Q: A phenylalanine followed by two tyrosines marks a strand of the target, an IrrE N-terminal-like domain-containing protein from Bifidobacteriaceae.

The target sequence is: MEECRLQQGLCGFYYEPKRLIVLDETLLDFQKRCTLCHELVHAHNHDRGCTPYGSKAERRARLCTAFRLINPHEYAMAERMYGADSYLIACELNVTIQVIEDYKNWLHDSAVS

The starting minibinder is: GDVDDDDDVIVLIMRSGSVRLYLYRLADDGDEDAEPLFEMGPGGDIEVLEALIDILEEIIEDEDAEFADFARDLLRNARALLRAAKERQRR

Modelled complex:
């Protein structure tokens, strides 16, 4: 993950034994929304640490988050305006850069399939 | 279902030396943007803070948890809030 102003690091976590989501209060509102959506996907799937939040479960949560937060028509319009500039698209759609990158990956996976 | 899909989820947000606690109901249709069922305001009740501290201590002791350092930071904040809440109660 490149260094960016739209932070996506460890901004929160989900702890399955207590069904608890914790969010970092210093996050901006759009970051909280994205992070909460991400942790709710873990809660819905009951992800815990039988396998750690490894790349597979974490990738699923990231892709589900992107699919739920991105309106395809709004994305298409933003992409027309800004091209491949994920930062400007993320600003336009009020989500993190990671959400935009994950949405692009979902689009590529859907096109190949 | 009546299994884990309908379980409530507790969301904790630490805010400038305070704690907000939300209760969410996970919907079967996966509505992650739903508003919380209720919200506990800043400072929280002594009972809520004590329960939160117990949970954070459990996370720190969980050998499989990868978030122990984060939980330790939250625990320090929660203990400070509990001390302040107990001091207010004595007045």
């Amino acid at each position: 993950m490149e260094e960016c102003r739209l932070q996506q690091g460890l901004c929160g976590f989900y702890y399955e034994p207590k069904r608890l989501i914790v969010l970092d209060e210093t996050l901006l509102d759009f970051q909280k929304r994205c992070t909460l959506c991400h942790e709710l996907v873990h809660a819905h799937n009951h992800d815990r640490g039988c396998t750690p939040y490894g790349s597979k479960a974490e990738r699923r949560a990231r892709l589900c988050t992107a699919f739920r937060l991105i309106n395809p028509h709004e994305y298409a319009m933003a992409e027309r305006m800004y091209g491949a500039d994920s930062y400007l698209i993320a600003c336009e759609l009020n989500v993190t850069i990671q959400v935009i990158e994950d949405y692009k990956n979902w689009l590529h996976d859907s096109a190949v399939s | 279902g009546d299994v884990d899909d309908d379980d409530d989820v507790i969301v904790l947000i630490m805010r400038s030396g305070s704690v907000r606690l939300y209760l969410y109901r996970l919907a079967d249709d996966g509505d992650e943007d739903a508003e919380p069922l209720f919200e506990m305001g800043p400072g929280g009740d002594i009972e809520v803070l004590e329960a939160l501290i117990d949970i954070l201590e459990e996370i720190i002791e969980d050998e499989d948890a990868e978030f122990a350092d984060f939980a330790r930071d939250l625990l320090r904040n929660a203990r400070a809030l509990l001390r302040a809440a107990k001091e207010r109660q004595r007045r």

Each design edits the best binder so far, called the reference. What does an outcome mean here?

A: Every structure and outcome reflects a computed picture of the interface, not an experimental measurement.

Q: What comes of D28->E + F67->L + F70->M?

A: The starting binder has no reliable placement on the target, so loop residue D28 and the two phenylalanines of its second helix have no assignable contacts. The prediction is essentially unchanged. A longer acid and two nonaromatic replacements leave the placement uncertain, and the start remains the reference.

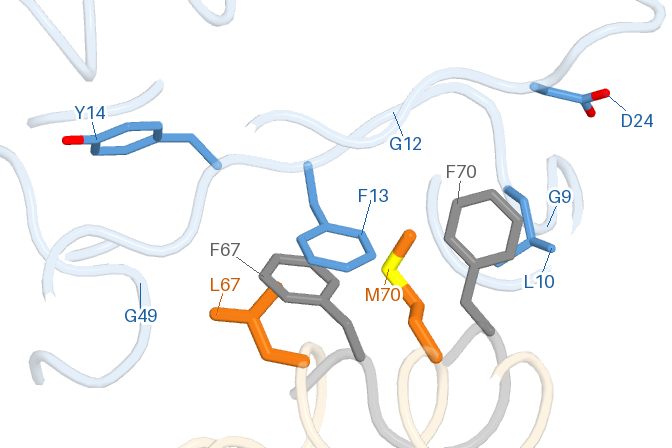
Binder edits F70->M + F67->L, with old side chains gray, new ones orange and target residues, including F13 and Y14, blue. Only one of the repeated predictions is pictured each time, with dashes for its possible hydrogen bonds; the discussion ignores those that don't recur across predictions.

Q: And G30->W, putting a large ring in a loop?

A: G30 has no defined partner either. The calculation rates this design about the same. The tryptophan finds no dependable docking site and is not kept.

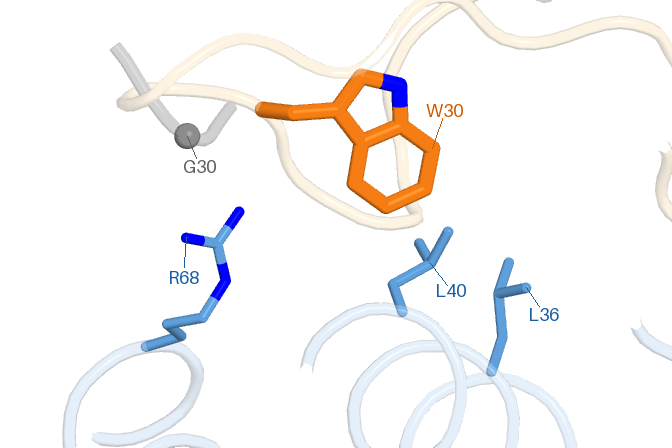
G30->W near target L36, L40 and R68, with the old binder laid onto the new pose.

Q: How about D7->N + E32->P + E57->R?

A: These acids, two in loops and E57 in the first helix, have no assignable contacts. The result is computed to be neutral. Reducing negative charge and stiffening a loop this way leaves the binder unsettled, so the reference stays.

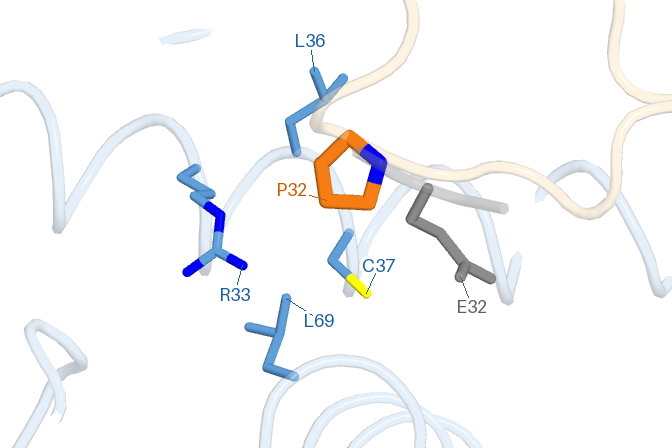
E32->P near target R33, L36, C37 and L69, with the old binder laid onto the new pose.

Q: What does D31->T + E32->P + F70->R do?

A: Again, the old residues have no reliable contacts. This is a large predicted gain, and it becomes the reference. The binder now has a defined position: P32 rests against target L40, R70 lies on target F13, and T31 grazes target R68. Proline may steady the loop against a nonpolar surface, while arginine can cover an aromatic ring and still face water. No edit is isolated, and E32->P made no evident difference in its earlier combination.

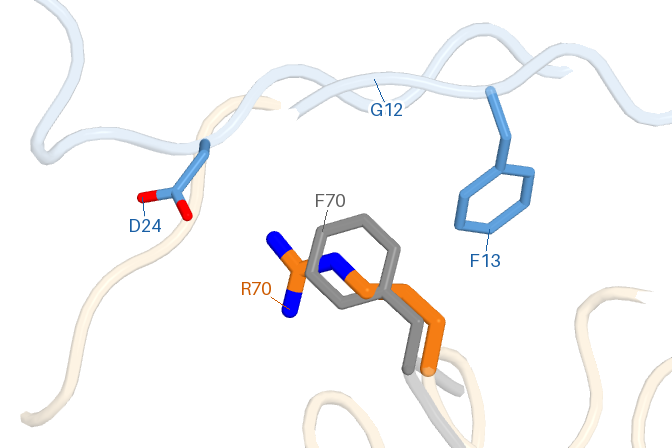
F70->R with target G12, F13 and D24.

Q: What happens with P42->L?

A: Loop residue P42 makes no consistent contact with the target. The edit is strongly disfavored by the calculation, and the binder loses its defined placement. Contacts don't explain this, though proline may help shape the binder's own fold.

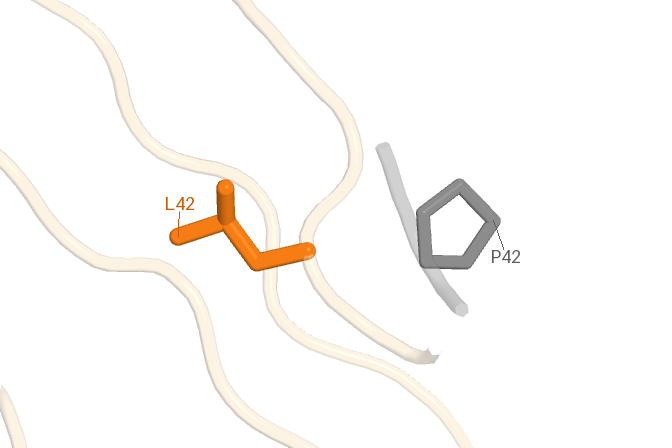
P42->L laid onto the earlier design's pose, with no target residue close enough to draw.

Q: And L12->I + V48->G + D64->E?

A: L12, in the binder's first strand, forms backbone hydrogen bonds with target I21 and L23 and packs against target V22. V48 has no steady partner, and D64 brushes target C50. The modelled interface deteriorates sharply. I12 keeps the bonds but packs against target L20 instead, and E64 brushes target G49. The shifted packing could be responsible, as could glycine loosening the first helix.

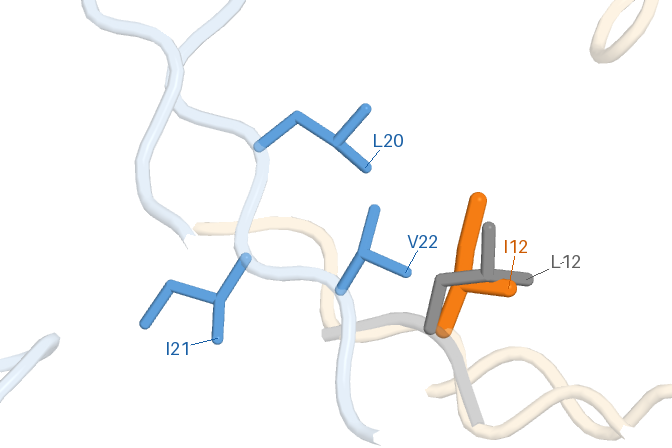
L12->I with target L20, I21 and V22.

Q: What about I10->L, in the same strand?

A: I10 pairs its backbone with target R19 and I21 and leans on target L20. The design is a better predicted binder, and L10 is carried into the new reference. Its partners are the same, so the contacts offer no explanation. Leucine branches farther from the backbone and may simply fit more comfortably.

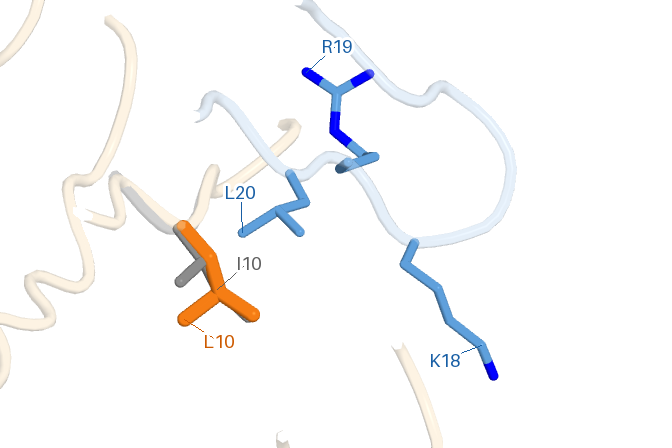
I10->L with target K18, R19 and L20.

Q: How does D29->S fare?

A: Loop residue D29 makes a backbone hydrogen bond with target R68. The edit brings a large predicted loss. S29 only skims target L40, and binder P32 leaves that leucine. Binder D8 also loses its bond to target R19, although D7 gains a salt bridge there. Aspartate probably helps hold the loop in shape near the positive arginine.

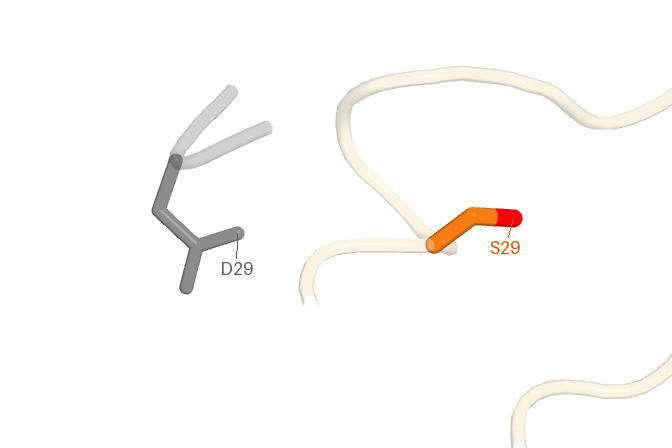
D29->S, with the old binder laid onto the new pose and no target residue close enough to draw.

Q: And its neighbor, G30->D?

A: G30 lightly contacts target L40, H44 and R68. The change is computed to be very unfavorable. D30 retains only a slight contact with target R68, and binder D29 loses its bond to that residue. The docked loop may need glycine's small size or backbone freedom more than another negative charge.

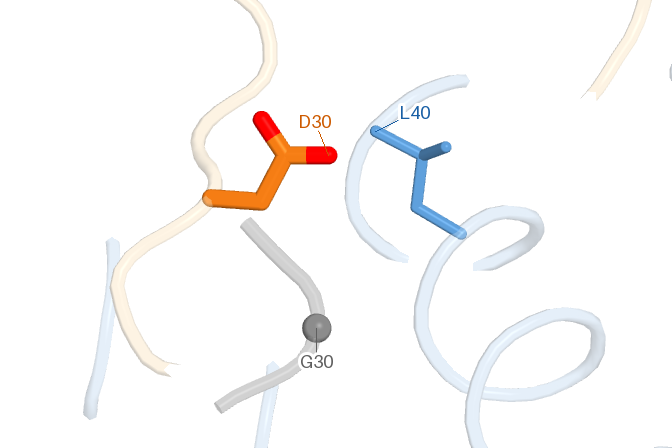
G30->D near target L40, with the old binder laid onto the new pose.

Q: What follows from L26->F + I59->V + E61->A?

A: L26 sits against target L40, I59 covers target F13 and Y15, and E61 has no steady partner. This is a much poorer predicted binder, with no reliable placement. Phenylalanine may crowd one nonpolar patch while valine underfills the other, but the edits cannot be separated.

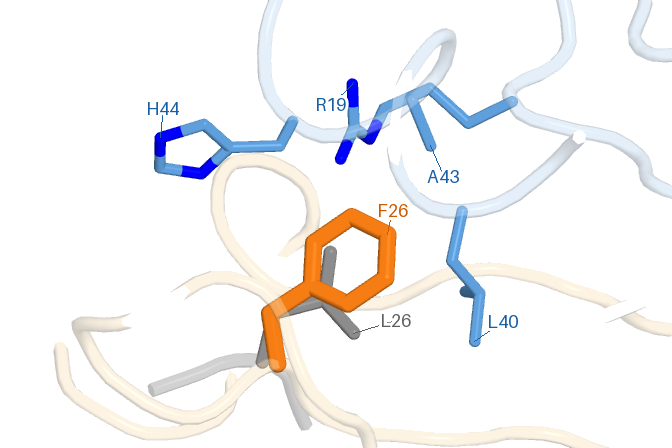
L26->F with target R19, L40, A43 and H44.

Q: What about D4->L + F67->H + A78->V?

A: Of these, only F67 consistently meets the target, at F13. The design is disfavored by the calculation. H67 still lies against that ring, and binder D28 gains a backbone hydrogen bond with target H44. A smaller, more polar ring may cover the phenylalanine less well, though the other edits could contribute.

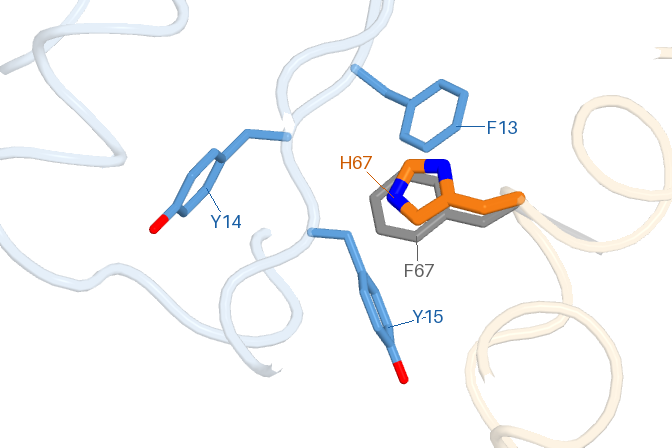
F67->H with target F13, Y14 and Y15.

Q: And L10->E?

A: Binder L10 bonds through its backbone to target R19 and I21, with its side chain against target L20. The predicted loss is large, and the binder no longer docks convincingly. Glutamate could in principle make the same backbone bonds, so the likely problem is a charge where isoleucine and leucine both offer nonpolar packing.

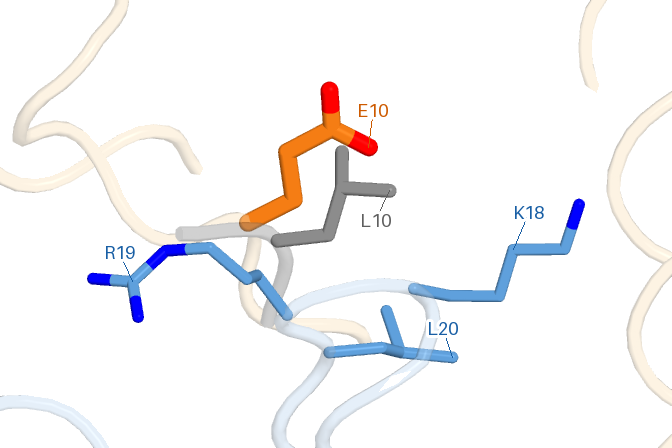
L10->E with target K18, R19 and L20.

Q: How does L12->I + M14->A + A71->T turn out?

A: L12 pairs with the target strand and contacts its V22, M14 grazes target L23 and E25, and A71 has no steady partner. The modelled interface deteriorates greatly. I12 again shifts to target L20, A14 bonds to the backbone of target L23 and E25, and T71 brushes target F13. Meanwhile, binder V11 loses target L23 and binder L74 loses target F13. The added bonds, even with a new salt bridge from binder R20 to target E25, apparently fail to offset the disturbed packing.

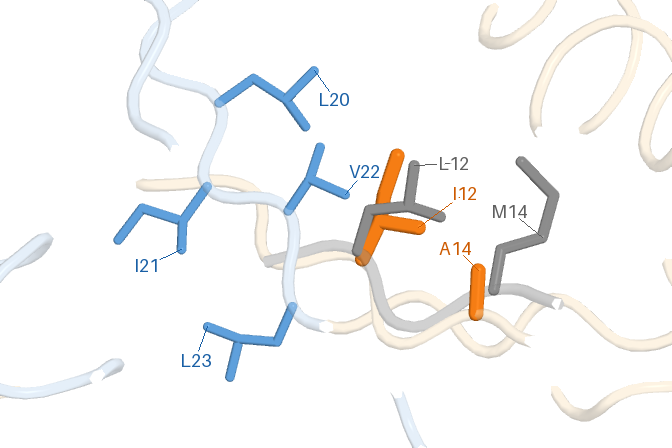
L12->I + M14->A with target L20, I21, V22 and L23.

Q: What does R15->H + L26->G + D29->Y give?

A: R15 lies against target E25, L26 against target L40, and D29 bonds with target R68. The combination is computed to be highly unfavorable. Y29 reaches target L40 and hydrogen-bonds to target H44, but H15 makes only glancing contacts, G26 makes no steady ones, and binder P32 comes off target L40. The tyrosine seems unable to replace the loop's original grip.

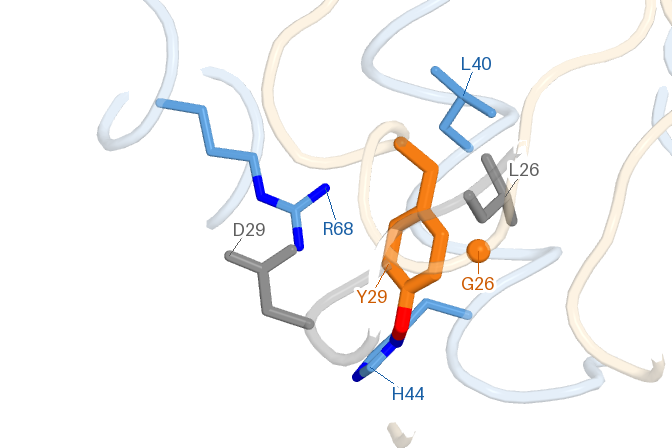
D29->Y + L26->G near target L40, H44 and R68, with the old binder laid onto the new pose.

Q: And E58->P, in the first helix?

A: E58 forms a hydrogen bond with target Y15 and a salt bridge with target K18. The design is a far poorer predicted binder. P58 only skims those residues. Proline has no carboxylate and cannot donate a helical backbone hydrogen bond, so lost polar contacts and a distorted helix are both plausible causes.

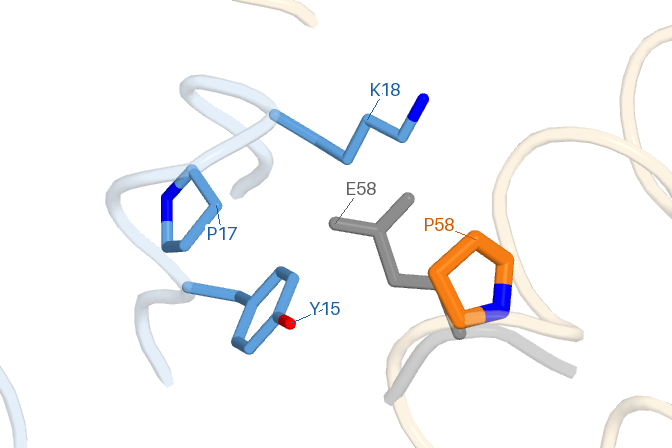
E58->P with target Y15, P17 and K18.

Q: What happens with D28->A + D62->E + L74->N?

A: D28 brushes target H44. D62 packs against and hydrogen-bonds to target Y15, and forms a salt bridge with target R48. L74 spans target F13 and V22. The calculation strongly disfavors this design. A28 keeps its light contact, but E62 retains only the hydrogen bond, N74 scarcely reaches target V22, and binder V11 loses target L23. A longer acid and a polar residue on a nonpolar patch may both be costly.

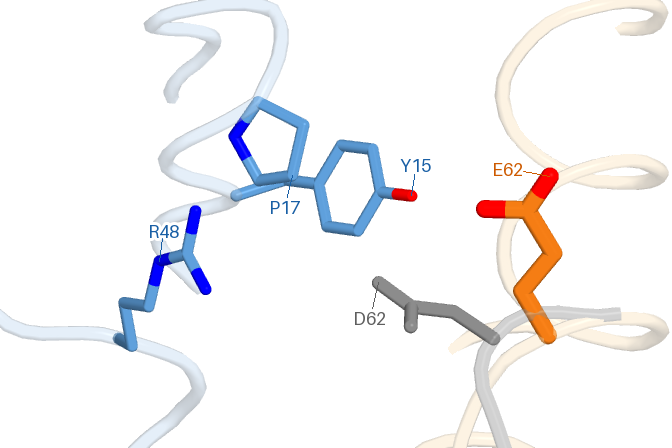
D62->E with target Y15, P17 and R48.

Q: How about D7->N + L12->I + I55->L?

A: D7 grazes target R19, L12 contacts target V22 from the paired strand, and I55 rests on target K18. The result is a predicted loss. N7 has no steady partner, L55 keeps the lysine, I12 turns to target L20, and binder V11 loses target L23. That recurring shift casts suspicion on I12, although it always comes with other edits.

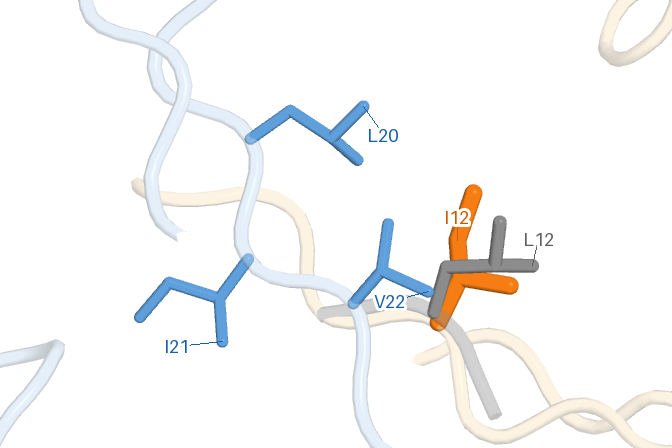
L12->I beside target L20, I21 and V22.

Q: What does L12->M do by itself?

A: L12 has its backbone bonds to target I21 and L23 and its packing against target V22. The edit is computed to be unfavorable. M12 keeps all of these, and binder V9 gains target I21, so the contacts don't account for the outcome. Flexible methionine may fill the space less snugly than leucine.

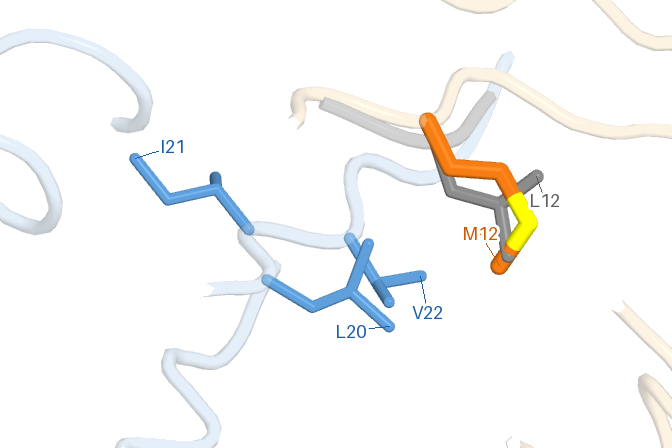
L12->M with target L20, I21 and V22.

Q: And F67->W?

A: F67 sits against target F13. The modelled interface deteriorates, even though W67 keeps that contact and also reaches target L10. The reason is not evident from the contacts. Together with the histidine design, it suggests that phenylalanine's size and nonpolar character suit this spot.

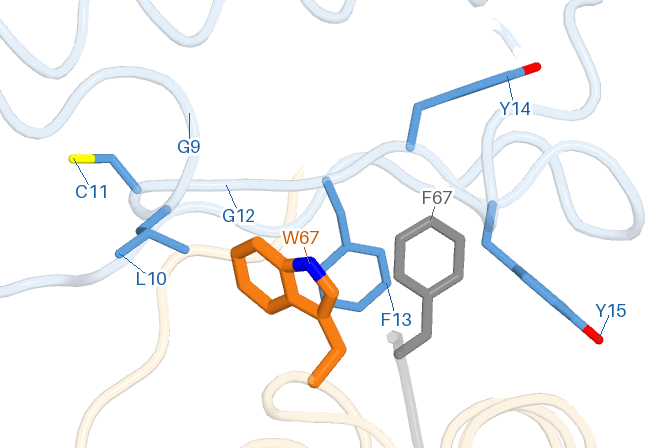
F67->W with target residues including L10, F13 and Y15.

Q: Which design is best overall?

A: The one carrying I10->L + D31->T + E32->P + F70->R. It is a far better predicted binder than the start, with a confidently modelled interface.

Its sequence is: GDVDDDDDVLVLIMRSGSVRLYLYRLADDGTPDAEPLFEMGPGGDIEVLEALIDILEEIIEDEDAEFADRARDLLRNARALLRAAKERQRR

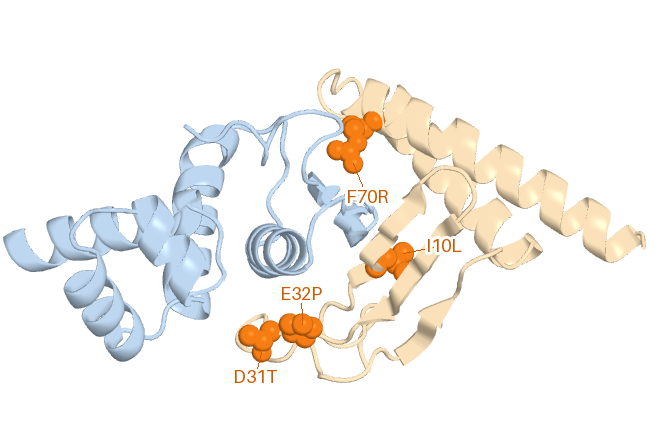
The whole final complex, with the target pale blue, the binder pale orange and side chains that differ from the start as orange spheres.

Q: What does this target want from a binder?

A: The predictions favor a binder strand paired with the backbone of target R19, I21 and L23. Leucine is preferred at binder positions 10 and 12, against target L20 and V22, with V11 between them packing against target I21, L23 and L36.

They also favor surrounding target F13 with the binder's nonpolar I59, F67 and L74 and the long side chain of R70. Beside that patch, the binder's acids E58 and D62 hydrogen-bond to target Y15 and pair with target K18 and R48, respectively. On the target's helices, the favored binder loop places L26 and P32 against target L40, with D29 and a small G30 near target R68. Single edits support the choices at 10, 12, 29, 30, 42, 58 and 67, while the rest are inferred from contacts or combined edits.

The calculation disfavors glutamate at binder position 10, methionine at 12, proline at 58, tryptophan at 67, and the replacements tried for D29, G30 and P42 in the docked binder. Several poorer designs gain contacts, so the predictions appear to favor keeping this close packing and loop shape over reaching for more of the target.